Interviewer: The starting design is an antibody Fv: VH: QVQLQESGPGLVKPSETLSLTCTVSGFSISDYYVHWVRQAPGKGLEWLGYIYYSGSTRYNTPFTSRLTISVDTSKNQFSLKLSSVTAADTAVYYCARELWYSFDYWGQGTLVTVSS VL: EIVLTQSPDFQSVTPKEKVTITCRASQSIGSYIHWYQQKPDQSPKLLIKYASKSFSGIPSRFSGSGSGTDFTLTINSLEAEDAATYYCQQSSSRPYTFGQGTKLEIK
Its target is the protein with UniProt accession Q9VR94: GVTEEQMWSAGKLMRDVCLPKYPKVSVEVADNIRNGDIPNSKDTNCYINCILEMMQAIKKGKFQLESTLKQMDIMLPDSYKDEYRKGINLCKDSTVGLKNAPNCDPAHALLSCLKNNIKVFVFP
How does it sit?

Designer: Binder residues carry VH or VL, numbered sequentially along each chain; unlabelled residues are the target's. VH L99 and VH W100 lie against the helix bearing E4 and W8, VH Y33 hydrogen-bonds to R15 and D31, and VL meets the loop around V120. All structures and outcomes here are computed, and none has been checked by experiment.

Interviewer: What happens with VH S30T+D31E+Y50V?

Designer: VH S30 grazes K12, VH D31 salt-bridges it, and VH Y50 hydrogen-bonds to target D31. Predicted affinity decreases slightly. The bridge and that hydrogen bond disappear, though no single substitution can be blamed.

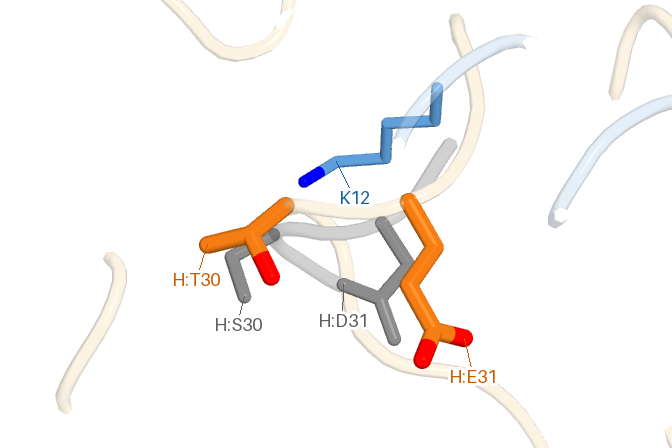
VH D31E+S30T beside target K12, with old side chains gray, new ones orange and target residues blue. Only one of the repeated predictions is pictured each time, with dashes for its possible hydrogen bonds; the text goes by what most predictions agree on, which may be fewer bonds.

Interviewer: And VH Y50V+Y53W?

Designer: VH Y50 bonds to D31, while VH Y53 has no stable partner. The pair slightly underperforms in silico. The tryptophan reaches W8, K12 and R15, perhaps without repaying the lost bond.

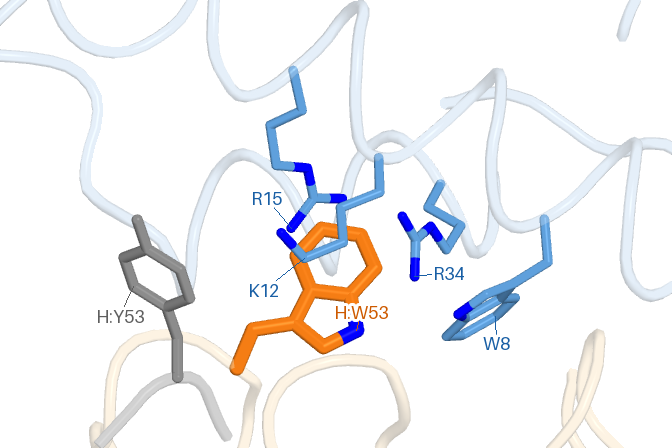
VH Y53W with target W8, K12 and R15.

Interviewer: What about VH Y50V+Y52W?

Designer: VH Y50 has its D31 bond, and VH Y52 skims K12. Predicted affinity is slightly higher, making this the parent for the next round. VH W52 rests on V27, and VL R94 gains a salt bridge to D31, possibly replacing the tyrosine's bond.

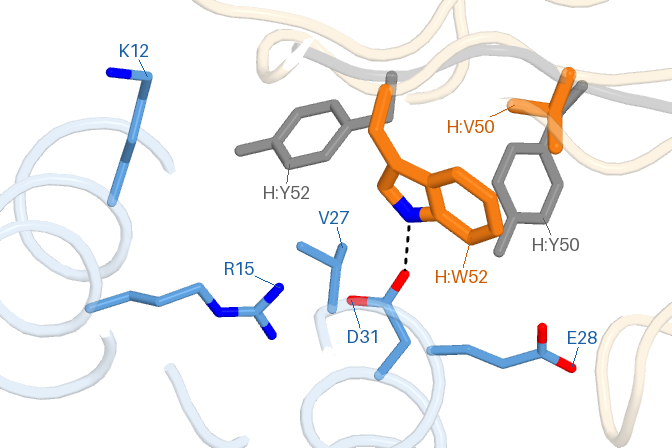
VH Y52W+Y50V near target K12, V27 and D31.

Interviewer: How does VH S56K fare?

Designer: The serine has no lasting contact in this parent. Predicted affinity is essentially unchanged. The lysine only brushes S26 and V27, probably too lightly to matter, so the parent stays.

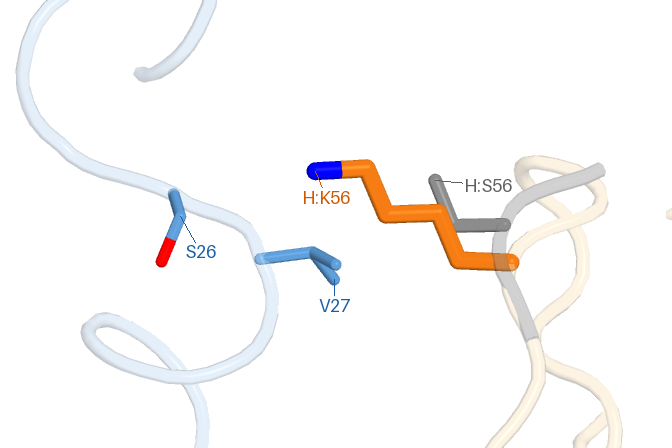
VH S56K beside target S26 and V27.

Interviewer: And VH S30D+D31N+W52Y?

Designer: VH S30 grazes K12, VH D31 salt-bridges it, and VH W52 leans on V27. This is a poorer predicted binder. Neutral asparagine cannot keep the bridge, and VH E98 loses another with R34; either loss, or the smaller ring, might contribute.

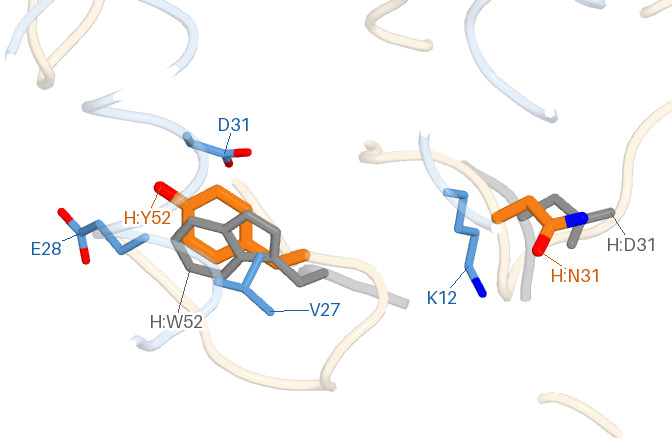
VH W52Y+D31N with target K12 and V27.

Interviewer: What does VH Y53W+Y105H do?

Designer: VH Y53 now lies against K12, and VH Y105 has no regular target partner. Predicted affinity decreases. The tryptophan adds W8, but the VH E98 bridge to R34 and VH Y101's contact with V122 vanish, suggesting a disturbed CDR-H3.

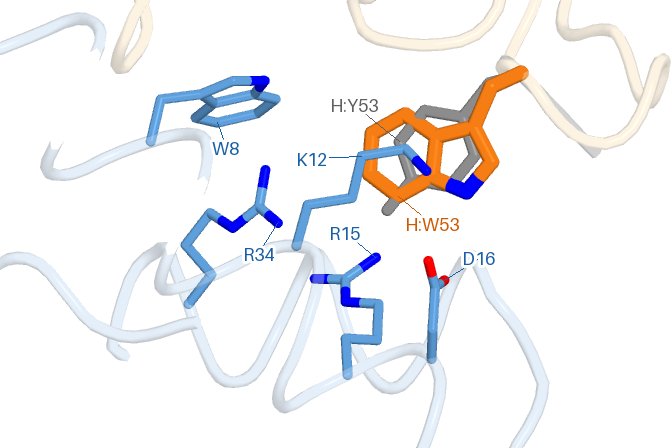
VH Y53W near target W8, K12 and R34.

Interviewer: And VL Y32N?

Designer: The tyrosine only skims F121 in this parent. The variant is predicted to bind slightly more tightly and is carried forward. The asparagine makes no stable contact, so the contacts leave this gain unexplained.

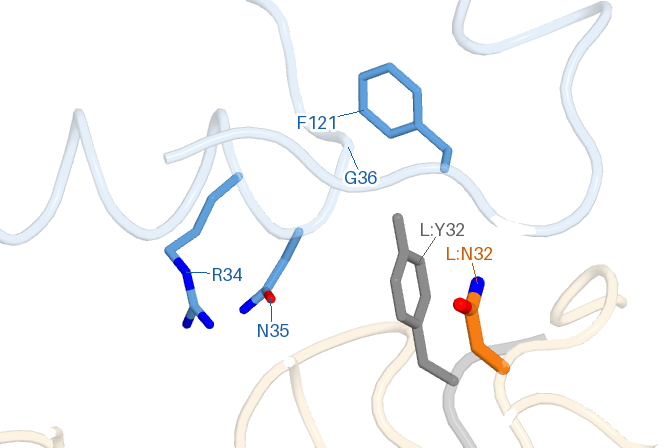
VL Y32N beside target N35 and F121.

Interviewer: How about VH W52Y + VL N32Y+S92Y?

Designer: VH W52 now covers W8 and K12, VL N32 is unengaged, and VL S92 brushes N35. The combination underperforms in silico. The tyrosines hydrogen-bond to E28, F121 and N35, but VH Y101 releases V122 and F123, which may outweigh those additions.

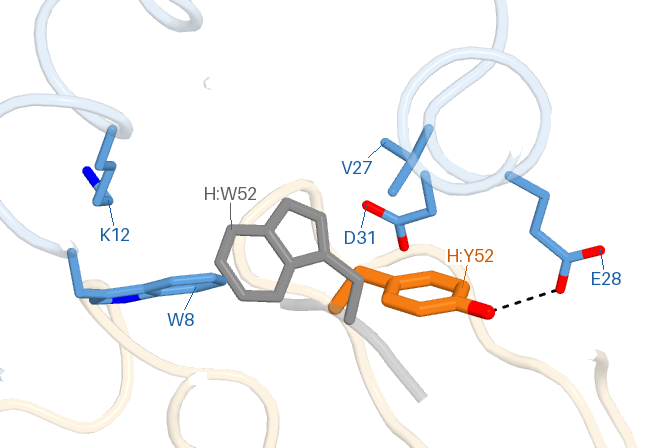
VH W52Y with target W8, K12, V27 and E28.

Interviewer: And VH Y33W+W52Y + VL N32Y?

Designer: VH Y33 nestles against W8 and R34 while bonding to R15 and D31; VH W52 covers W8 and K12, and VL N32 is free. Predicted affinity is far lower. VH W33 keeps the packing but loses both hydrogen bonds. The missing hydroxyl is a plausible cause, though the two reversions may contribute.

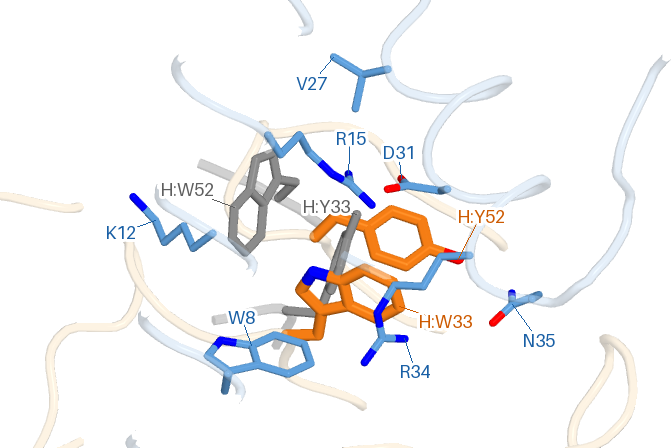
VH Y33W+W52Y among target W8, R15, D31 and R34.

Interviewer: What comes of VH S54Y + VL F55Q?

Designer: The serine grazes V27, and the phenylalanine has no persistent contact. Predicted affinity increases, and both substitutions are kept. The tyrosine skims D16 and V27, the glutamine skims E4, and VL S91 gains a backbone hydrogen bond to N35, so the benefit may be indirect.

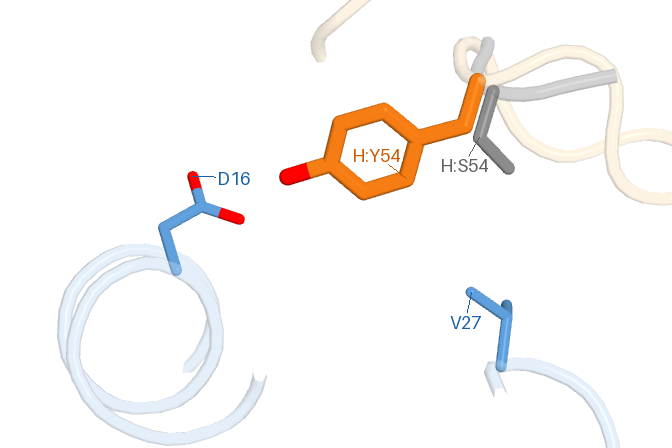
VH S54Y near target D16 and V27.

Interviewer: And VH Y33K+Y53H+E98D+L99W+W100F?

Designer: VH Y33 bonds to R15 and D31, VH Y53 brushes K12 and D16, and VH E98 bridges to R34. VH L99 and VH W100 press on E4 and W8, with the tryptophan also reaching V122 through P124. The variant is predicted to bind far more weakly. No reliable pose emerges, presumably because so much of the central interface changes together.

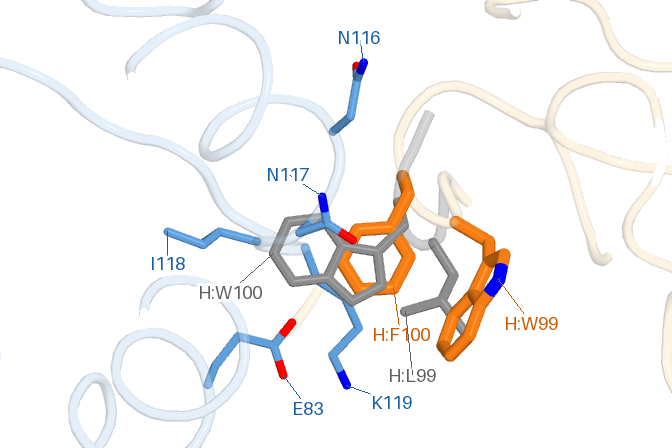
VH W100F+L99W, with the old binder overlaid on the new pose, near target E83 and N116 through K119.

Interviewer: What about VH V50Y+W52Y+Y54S+Y101H + VL R94W?

Designer: VH V50 is unengaged, VH W52 covers W8 and K12, and VH Y54 skims D16 and V27. VH Y101 bonds to the R34 and F123 backbones, while VL R94 bridges to D31 but sits near positive R34. This set slightly outperforms in silico and becomes the parent. VH Y50 regains D31, VH H101 keeps only the R34 bond, and VL W94 meets N35. Relief of charge repulsion may help.

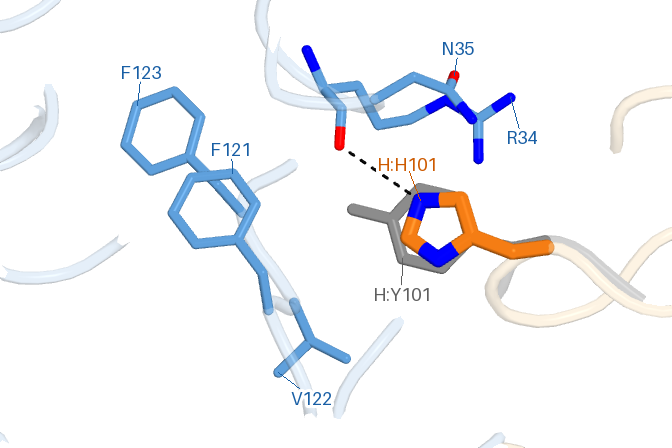
VH Y101H with target R34, V122 and F123.

Interviewer: And VH S54Y+H101Y?

Designer: The serine lacks a partner, and the histidine bonds to R34's backbone. This is a slightly better predicted binder and takes over as parent. VH Y101 adds the F123 backbone bond and lies against R34, N35 and V122. That seems the likelier cause, since VH Y54 finds no stable contact.

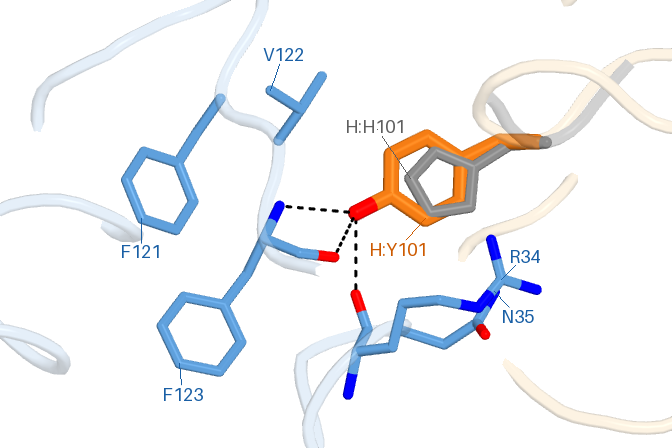
VH H101Y with target R34, N35, V122 and F123.

Interviewer: How does VH Y54S + VL Y50H compare?

Designer: VH Y54 is free, and VL Y50 rests on V120. Predicted affinity holds about level, leaving the parent in place. Histidine preserves the V120 contact, so a smaller ring apparently suffices.

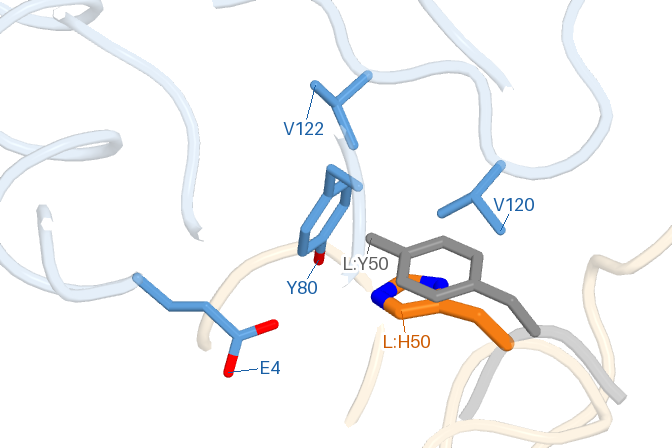
VL Y50H near target E4 and V120.

Interviewer: And VH Y32I + VL S31Y?

Designer: The old residues touch W8 and K119, respectively. The variant performs about equally in silico and is not adopted. Both replacements keep those partners, suggesting tolerant positions.

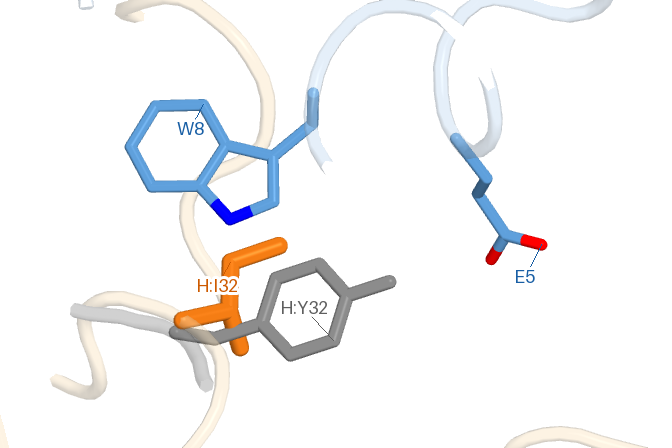
VH Y32I beside target E5 and W8.

Interviewer: What happens with VH Y54S+Y101F?

Designer: VH Y54 is unengaged, while VH Y101 bonds to the R34 and F123 backbones. Predicted affinity is lower. The pose changes, placing the phenylalanine against L13, M14 and M54. Polarity here may help favor the original placement.

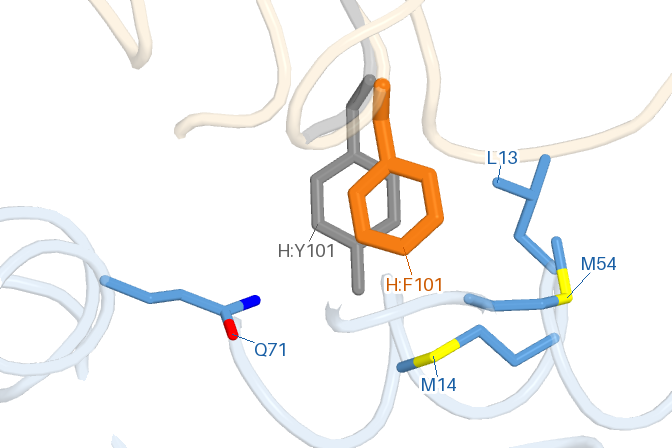
VH Y101F, with the old binder overlaid on the new pose, near target L13, M14 and M54.

Interviewer: And VH Y50H+Y101E?

Designer: VH Y50 bonds to D31, and VH Y101 to R34 and F123. Predicted affinity hardly moves, so the parent stands. Histidine merely grazes D31, and glutamate keeps only N35; the contacts do not explain this tolerance.

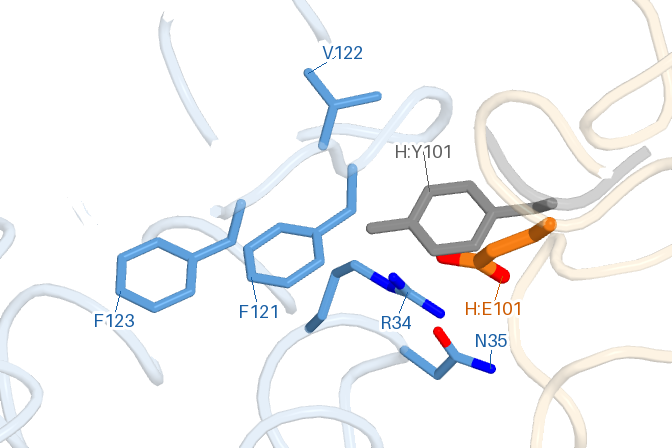
VH Y101E with target R34, N35 and F123.

Interviewer: Which design is best overall?

Designer: The one from round thirteen: VH: QVQLQESGPGLVKPSETLSLTCTVSGFSISDYYVHWVRQAPGKGLEWLGYIYYYGSTRYNTPFTSRLTISVDTSKNQFSLKLSSVTAADTAVYYCARELWYSFDYWGQGTLVTVSS VL: EIVLTQSPDFQSVTPKEKVTITCRASQSIGSNIHWYQQKPDQSPKLLIKYASKSQSGIPSRFSGSGSGTDFTLTINSLEAEDAATYYCQQSSSWPYTFGQGTKLEIK
It carries VH S54Y + VL Y32N+F55Q+R94W and is predicted to bind far more tightly than the start, with a confidently modelled interface.

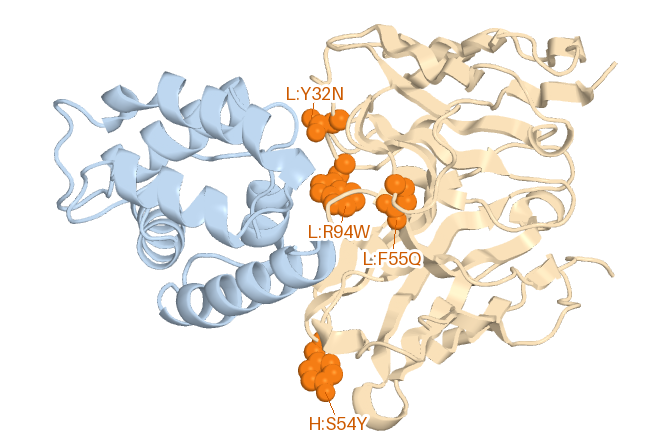
The whole final complex, with target pale blue, binder pale orange and side chains differing from the start as orange spheres.

Interviewer: What does this target want from a binder?

Designer: The predictions favor keeping the core: hydrophobic VH L99 and VH W100 against the W8 helix, and VH Y33 bonding to R15 and D31. Tyrosine suits VH 101, linking R34 to F123, although histidine and glutamate are tolerated in combinations.

Around that core, opposite charges pair VH E98 with R34, VH R97 with E5, VH R58 with E28, and VL K49 with E4. The VH D31 bridge to K12 looks dispensable, since several variants lose it without predicted cost. Asparagine is slightly favored over tyrosine at VL 32, while VH Y54, VL Q55 and uncharged VL W94 are supported only alongside other substitutions.

The predictions discourage rebuilding the core wholesale. Variants containing VH Y33W, VH Y53W or VH Y101F also underperform in silico, though none of these appears alone.